Design review of a minibinder against a lipocalin-like protein

The target was a lipocalin-like domain-containing protein from Pseudomonadota.

Target sequence: MTMPDRAALLGTWKMVSWQREVLATGERTDALGPEPVGYITYGADGRCSVIVVKRDRPPPTTLPPTEEERVRLFDSMLAYAGTYTVDEEKVVHHVDASWNQTWTGTDQVRFYQLEGDKLMLRSAPAKDPHTGELGFHLVQFERV

Starting binder sequence: SSNFKKFIENMSKEEAINYLREVFEALKENGLEEKDLKSIVAFAKRLGLSADDLIEAFSEFFPDDVERLKKVIKEMQ

Folding the sequences together gives this model.
């Protein structure tokens, strides 16, 4: 790991898009709807955090939210925190708190590319749990 | 602007083979189905890899499935 790579990631990045790409065809679709609202922060203290929500995400109609509203609100976001490690090709998020408990305690590998104030994170290839198709996620950010 | 589209299209042969190894590692954990073989062949074509290079890399991970892959390569020509 080089100091320039870690230093280049430091700070807060505003999410521009989150797409899934199908391996076989190269077709891309929005994973959390168009124009998601979110940020990732890489701290000098070795911690990272991310929160992203769907742009079209109405507030609940009641207090507390209905069961259907809770499901919709849970399914229309992603949020976690942890520590991170960096090498030439990838940043690994070591998740220790998450909106989805299945992610807590996992290592989330993200391959990255930096071009000025633009950052792309790419997931490892995996089968889509709904369709079974091989694909990966592409997340684009701009520095705040 | 759209610089990230170049990620796949400009891979060297070595980079493309390494990316395929990521795919094969994922498939070892999740199981290898017939549609996965089709996806692998289609993806190798996108990467500009020869059939021989694909077979060599695949055989490292799935030696018992090489004949299945060869049949799919032939079917998709």

All structures and outcomes described here are computed predictions, unverified by measurement.

The first variant changed binder Arg46, in helix 3, to Glu. The arginine had formed a salt bridge with target Glu21, hydrogen-bonded to the Leu23 backbone and rested against Thr25. With this substitution, the binder was predicted to bind more loosely. Glu46 lost those contacts and sat near Glu21, and the binder shifted, plausibly because the two negative charges repelled. The starting design remained the template, the best design so far on which each variant was built.

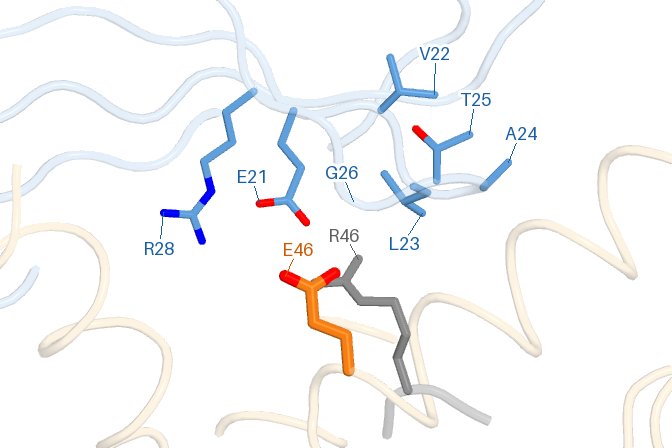
Arg46 to Glu near target Glu21, Leu23 and Thr25, with the old side chain gray, the new one orange and target residues blue. Throughout, dashed lines are the polar contacts of just the one model drawn; a bond that most other predictions lack is treated as absent in the text.

Binder Ile8, in helix 1, only grazed target Glu21 and Phe136 and was changed to Leu. The predicted affinity roughly equalled the template's. Leucine settled against Phe136, but exchanging similarly sized hydrophobic side chains apparently added little, and Ile8 stayed.

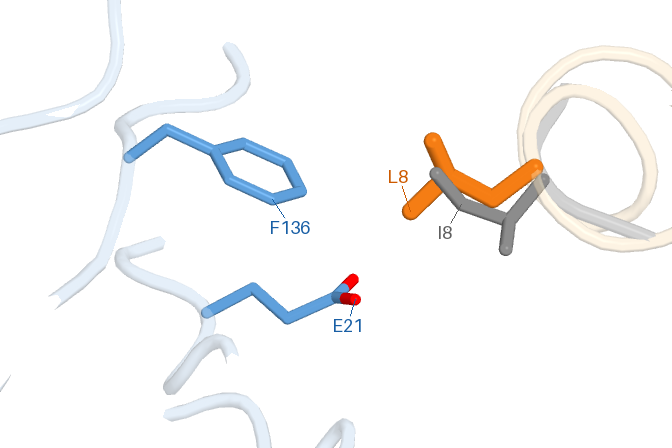
Ile8 to Leu beside target Glu21 and Phe136.

The next variant paired Phe7 to Met with Arg46 to Lys. Phe7, in helix 1, had lain against target Gln113 and Arg122, while Arg46 held Glu21, Leu23 and Thr25. Predicted binding deteriorated. Met7 added target Met120, but Lys46 kept only the salt bridge, and binder Tyr19 left target Phe136. Lysine may have lacked arginine's reach and hydrogen-bonding capacity, although either substitution could have been responsible. Neither was kept.

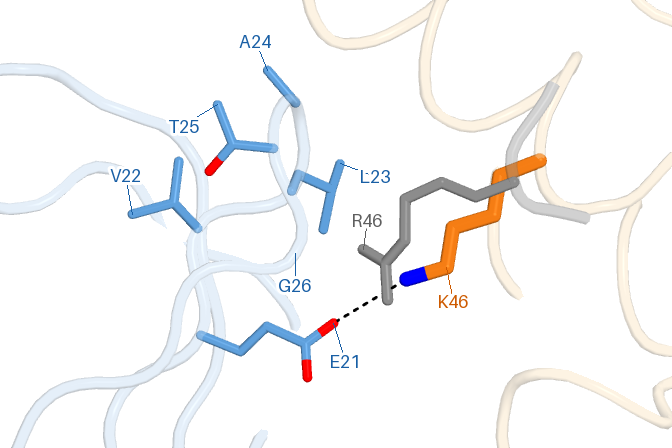
Arg46 to Lys beside target Glu21, Leu23 and Thr25.

Gly31 to Gln was combined with Arg46 to Phe. The glycine, in a binder loop, had just brushed target Lys127, and the arginine had engaged Glu21 and the neighbouring loop. This binder was predicted to bind far less strongly. It could not be placed reliably on the target, so no contacts explained the result. Losing the arginine's polar bonds or the glycine's flexibility might have contributed. The template stood.

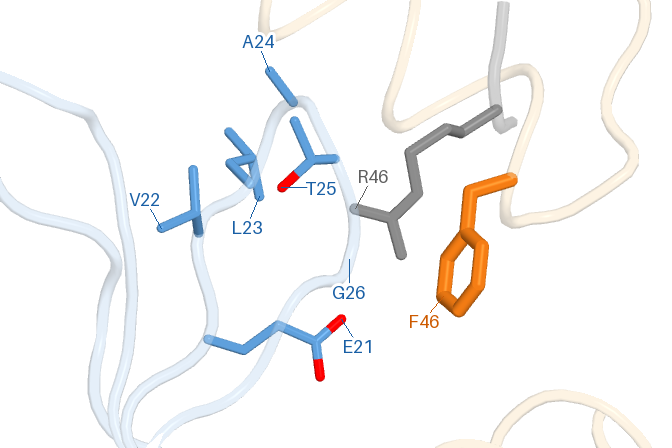
Arg46 to Phe with target residues Glu21 through Gly26.

Binder Ala26, in helix 2, made only glancing contact with target Pro125 and was changed to Tyr. Computed affinity improved. The tyrosine lay against target Ala126, Lys127 and Leu134 and hydrogen-bonded to the Lys127 backbone. Its ring probably covered surface that a methyl group could not reach. This variant became the template.

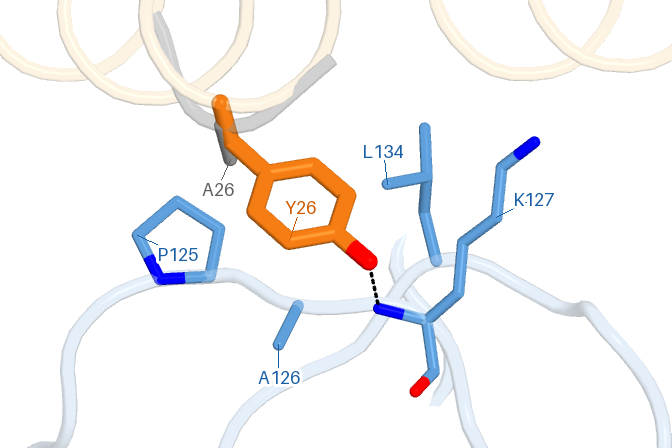
Ala26 to Tyr among target Pro125, Ala126, Lys127 and Leu134.

Lys5 to Tyr, Phe7 to Tyr and Glu22 to Gln came together. Lys5 had no lasting target contact, Phe7 touched target Gln113 and Arg122, and Glu22, in helix 2, met Phe111 and Pro125 while forming a salt bridge with Arg122. The variant was expected to bind much like the template. Tyr5 reached target Gln140, and Tyr7 lay on Met120 and Arg122. Gln22 kept its packing and, like binder Tyr19, hydrogen-bonded to Arg122, which perhaps offset the lost salt bridge. None was carried forward.

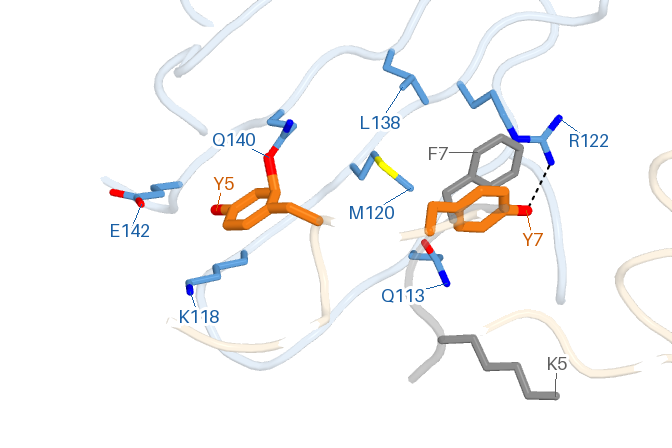
Phe7 to Tyr and Lys5 to Tyr near target Gln113, Met120, Arg122 and Gln140.

Another variant combined Phe7 to Trp, Glu33 to Asp and Phe43 to Asp. On the target, Phe7 had touched Gln113 and Arg122, the loop residue Glu33 had paired with Lys127, and Phe43, in helix 3, had leaned on Leu23. Modelled affinity about matched the template's. Trp7 spread onto target Phe111, Tyr112 and Met120, and Asp33 kept the salt bridge. Asp43 still touched Leu23 but lay near the like-charged Glu21, and binder Arg46 lost its salt bridge while gaining backbone hydrogen bonds to target Ala24 and Thr25. Gains and losses may have cancelled, and the template was unchanged.

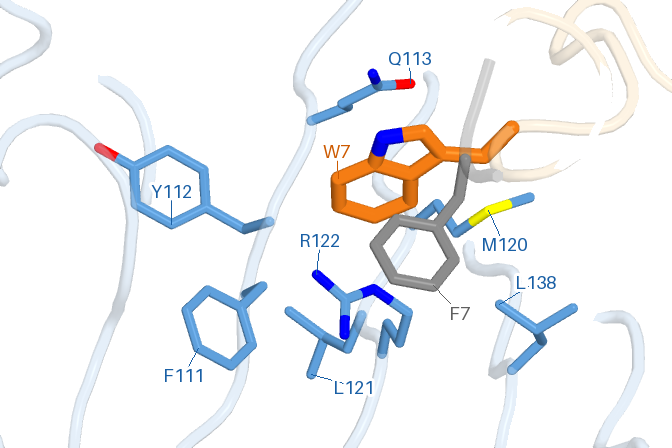
Phe7 to Trp near target Phe111, Tyr112, Gln113, Met120 and Arg122.

Glu22 to Asp, Glu33 to Trp and Asp36 to Asn were then tried jointly. Binder Glu22 had formed a salt bridge with target Arg122, and the other two with Lys127. Predicted binding deteriorated sharply, and no dependable bound arrangement emerged. Shortening one acid while removing both partners of Lys127 may have cost too much charge attraction, but the effects could not be separated. All were dropped.

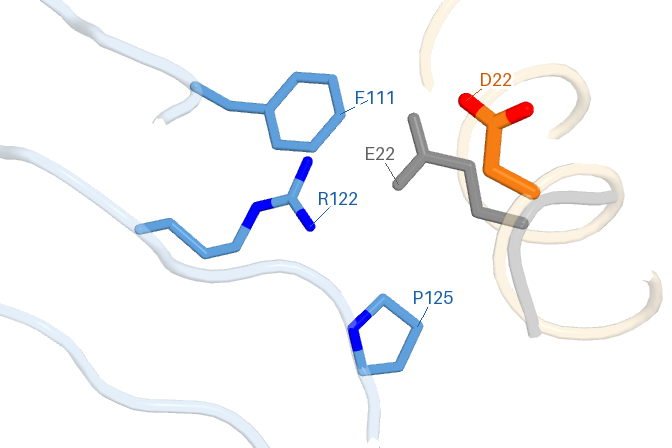
Glu22 to Asp, overlaid on the template's pose, near target Phe111, Arg122 and Pro125.

The following variant carried Phe4 to Lys, Tyr19 to Asp and Phe43 to Leu. In this template, Phe4 in helix 1 touched target Leu114 and Glu115, Tyr19 in helix 2 touched Arg122, Pro125 and Phe136, and Phe43 touched Leu23. Bearing these substitutions, the binder was predicted to bind much less strongly. Lys4 found no stable partner, Asp19 made only a salt bridge with Arg122, and Leu43 stayed on Leu23. The new charge pair seemingly could not replace the lost aromatic packing, and the template was retained.

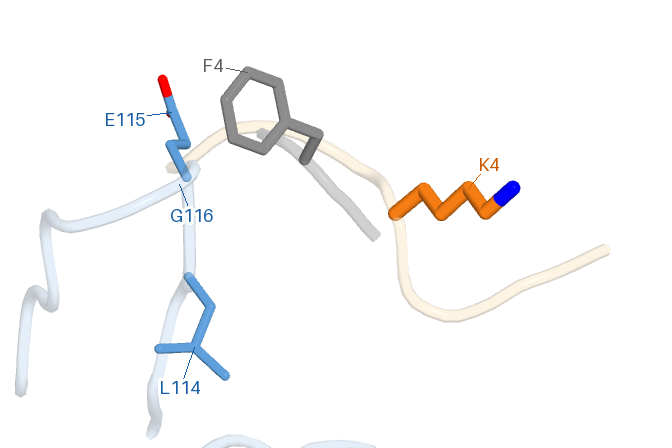
Phe4 to Lys near target Leu114, Glu115 and Gly116.

Asn3 to Leu was paired with Tyr19 to Phe. Asn3, in helix 1, had no consistent contact, whereas Tyr19 sat against target Arg122, Pro125 and Phe136. Computed affinity rose. Leu3 reached target Glu115, and Phe19 kept the tyrosine's neighbours. The gain could have come from the leucine's added packing, from easier burial of a ring without a hydroxyl, or from both. The pair entered the template.

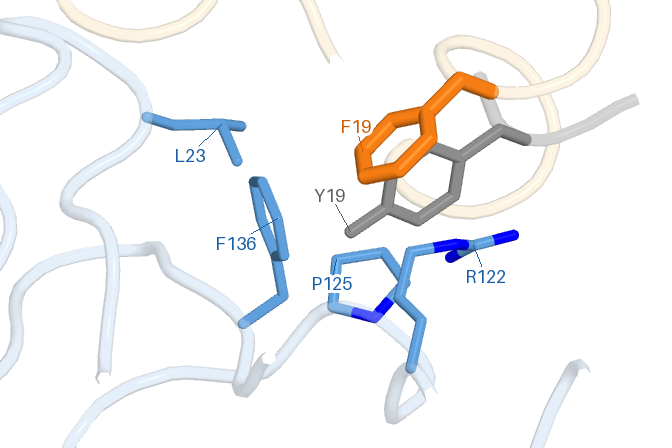
Tyr19 to Phe among target Leu23, Arg122, Pro125 and Phe136.

Phe4 to Tyr came next, with Lys35 to Arg and Ala42 to Leu in helix 3. Phe4 now lay on target Lys118, Leu119 and Met120, Lys35 hydrogen-bonded to the Gly132 backbone, and Ala42 touched Ala24. The variant was predicted to bind more tightly. Tyr4 occupied a different site, against target Glu21, Arg28 and Leu138, with a hydrogen bond to Glu21. Binder Leu3 took over Leu119 and Met120, and binder Ser2 hydrogen-bonded to Glu115. Arg35 bonded to the target's Thr131 backbone and touched Gly132, while Leu42 stayed on Ala24. The reseating of helix 1 plausibly helped, though this variant alone could not assign credit. All three were kept.

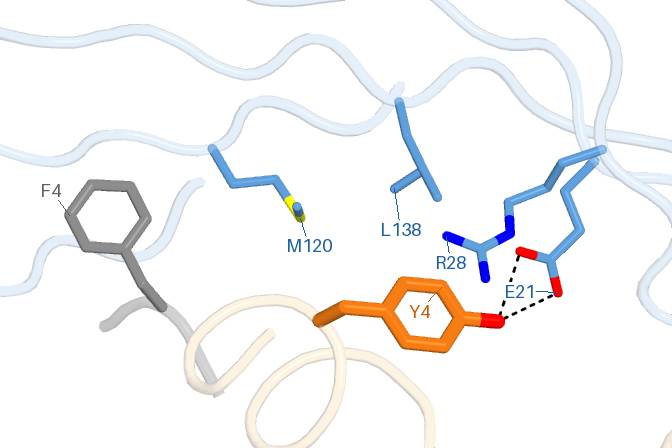
Phe4 to Tyr, with the earlier binder overlaid on the new pose, near target Glu21, Arg28, Met120 and Leu138.

Binder Tyr4 was then returned to Phe on its own, removing the hydroxyl from the ring that met target Glu21, Arg28 and Leu138. The predicted affinity trailed the template's. Phe4 kept Arg28 and Leu138 and added Gln140 but lost Glu21, and binder Ser2, Leu3 and Phe7 also gave up contacts. The hydroxyl therefore appeared to matter, probably by securing helix 1 through its bond to Glu21. Tyr4 stayed.

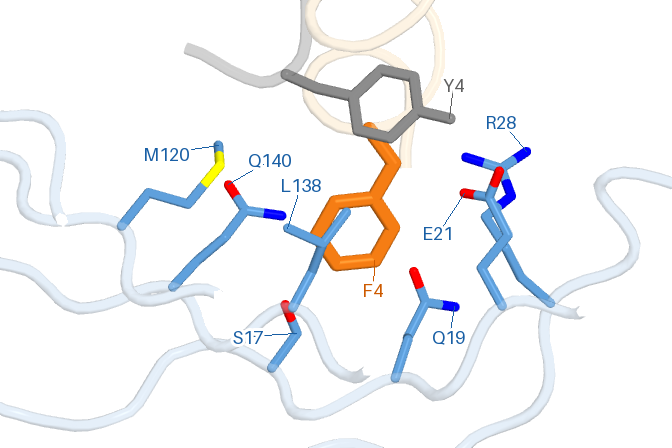
Tyr4 to Phe near target Glu21, Arg28, Leu138 and Gln140.

Binder Lys71, in helix 5, had no regular contact with the target and was changed to Ser. Modelled binding held about steady. Serine made no lasting contact either, presumably because the position lay away from the interface, and it was not adopted.

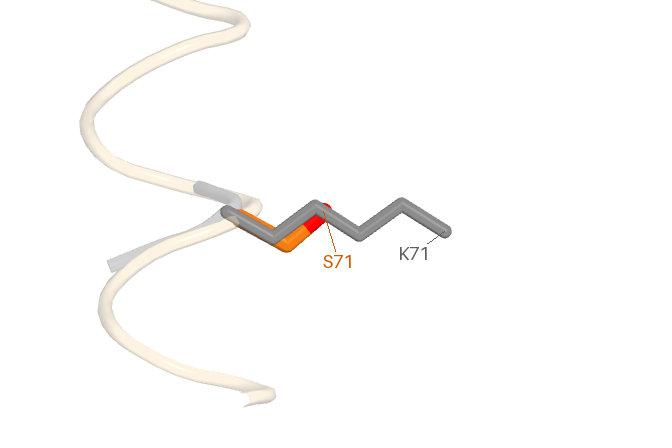
Lys71 to Ser, with no target residue near enough to draw.

Binder Arg21, in helix 2, had no stable target partner and was changed to Lys. The binder was expected to bind with essentially unchanged strength. Lysine preserved the charge and likewise stayed clear of the target, which likely explained the result. The template kept its arginine.

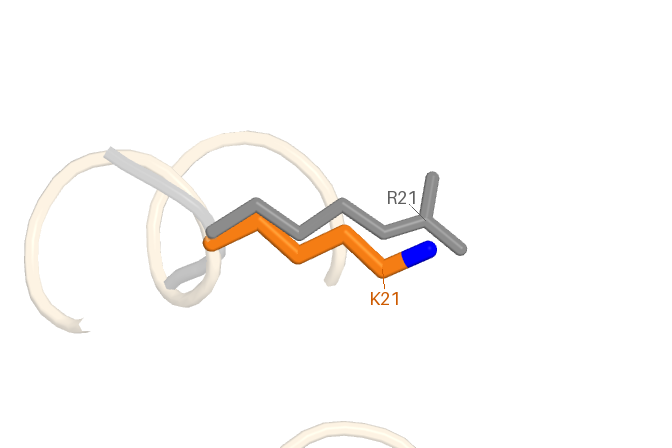
Binder Arg21 to Lys, with no target residue within drawing range.

Phe7 to Leu was combined with Val23 to Ala. Binder Phe7 by now spanned target Phe111, Tyr112, Gln113, Met120 and Arg122, and binder Val23 touched target Leu23 and Pro125. Computed affinity worsened. Leu7 no longer reached Phe111 or Tyr112, Ala23 kept only Pro125, and binder Glu22 lost its hold on Arg122 and Pro125. New links from binder Lys6 to target Glu115 and binder Asn18 to target Glu89 apparently did not make up for the smaller side chains. Neither substitution was kept.

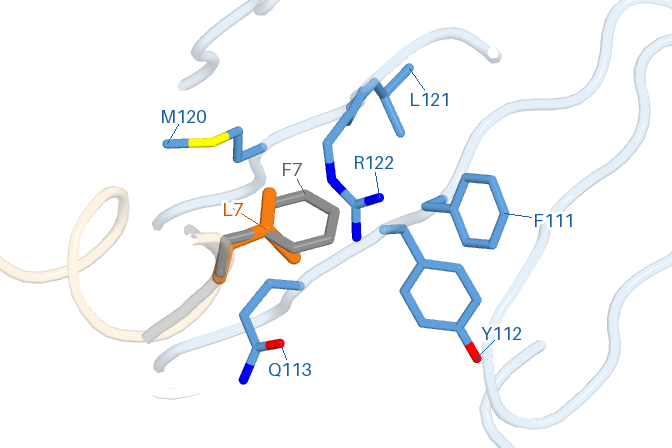
Phe7 to Leu near target Phe111, Tyr112, Gln113, Met120 and Arg122.

Binder Lys6, which rested on target Gln113 from helix 1, was changed to Arg. The variant was predicted to bind about as tightly as the template. Arginine only skimmed Gln113, suggesting that this contact contributed little, and Lys6 remained.

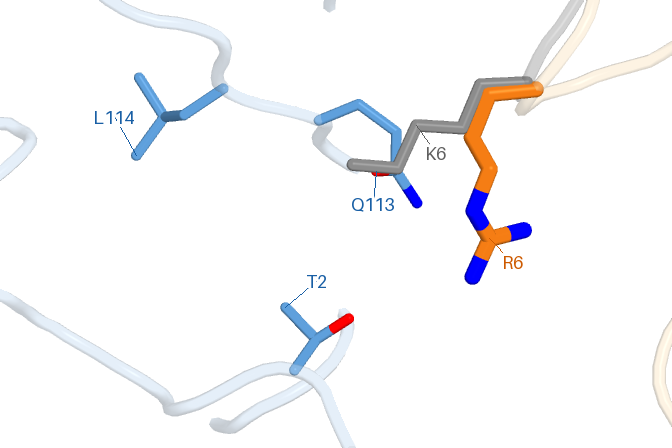
Lys6 to Arg near target Thr2, Gln113 and Leu114.

The best design overall carried Asn3 to Leu, Phe4 to Tyr, Tyr19 to Phe, Ala26 to Tyr, Lys35 to Arg and Ala42 to Leu. It was predicted to bind far better than the starting design, with a confidently modelled interface.

Final binder sequence: SSLYKKFIENMSKEEAINFLREVFEYLKENGLEERDLKSIVLFAKRLGLSADDLIEAFSEFFPDDVERLKKVIKEMQ

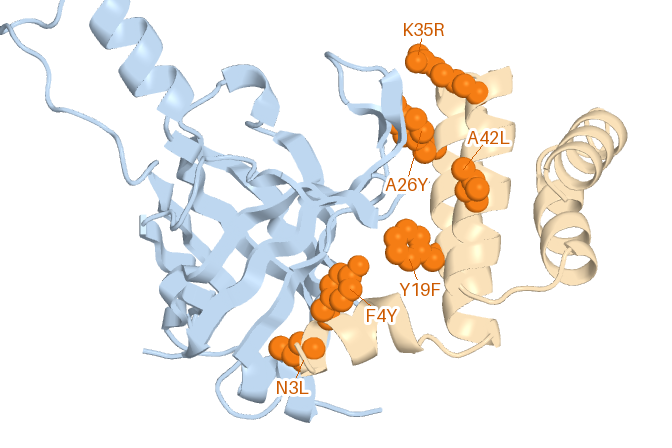
The whole final complex, with the target pale blue, the binder pale orange and side chains that differ from the start as orange spheres.

The predictions favoured a binder that covered this target's strands and loops with large side chains, supported by hydrogen bonds. The clearest cases, each tested alone, were binder Tyr26 against the target's Lys127 backbone and Leu134, and binder Tyr4 bonded to target Glu21. Combined substitutions suggested an aromatic ring at binder position 7 near target Met120 and Arg122, another at 19 against Pro125 and Phe136, and hydrophobic residues at binder positions 3 and 23. Binder Arg35 and Leu42 were compatible, but their own contributions remained unknown.

Among charged positions, the predictions favoured keeping binder Arg46 beside target Glu21 and Leu23, Glu or perhaps Gln at binder position 22 facing Arg122, and acids at 33 and 36 facing Lys127. They argued against an acid at position 46 and, less directly, against other replacements there, shrinking the packing residues, exchanging the rings at 4 and 19 for charges, or altering the interface acids together. Conservative exchanges at 6 and 8, and changes away from the interface, made little predicted difference.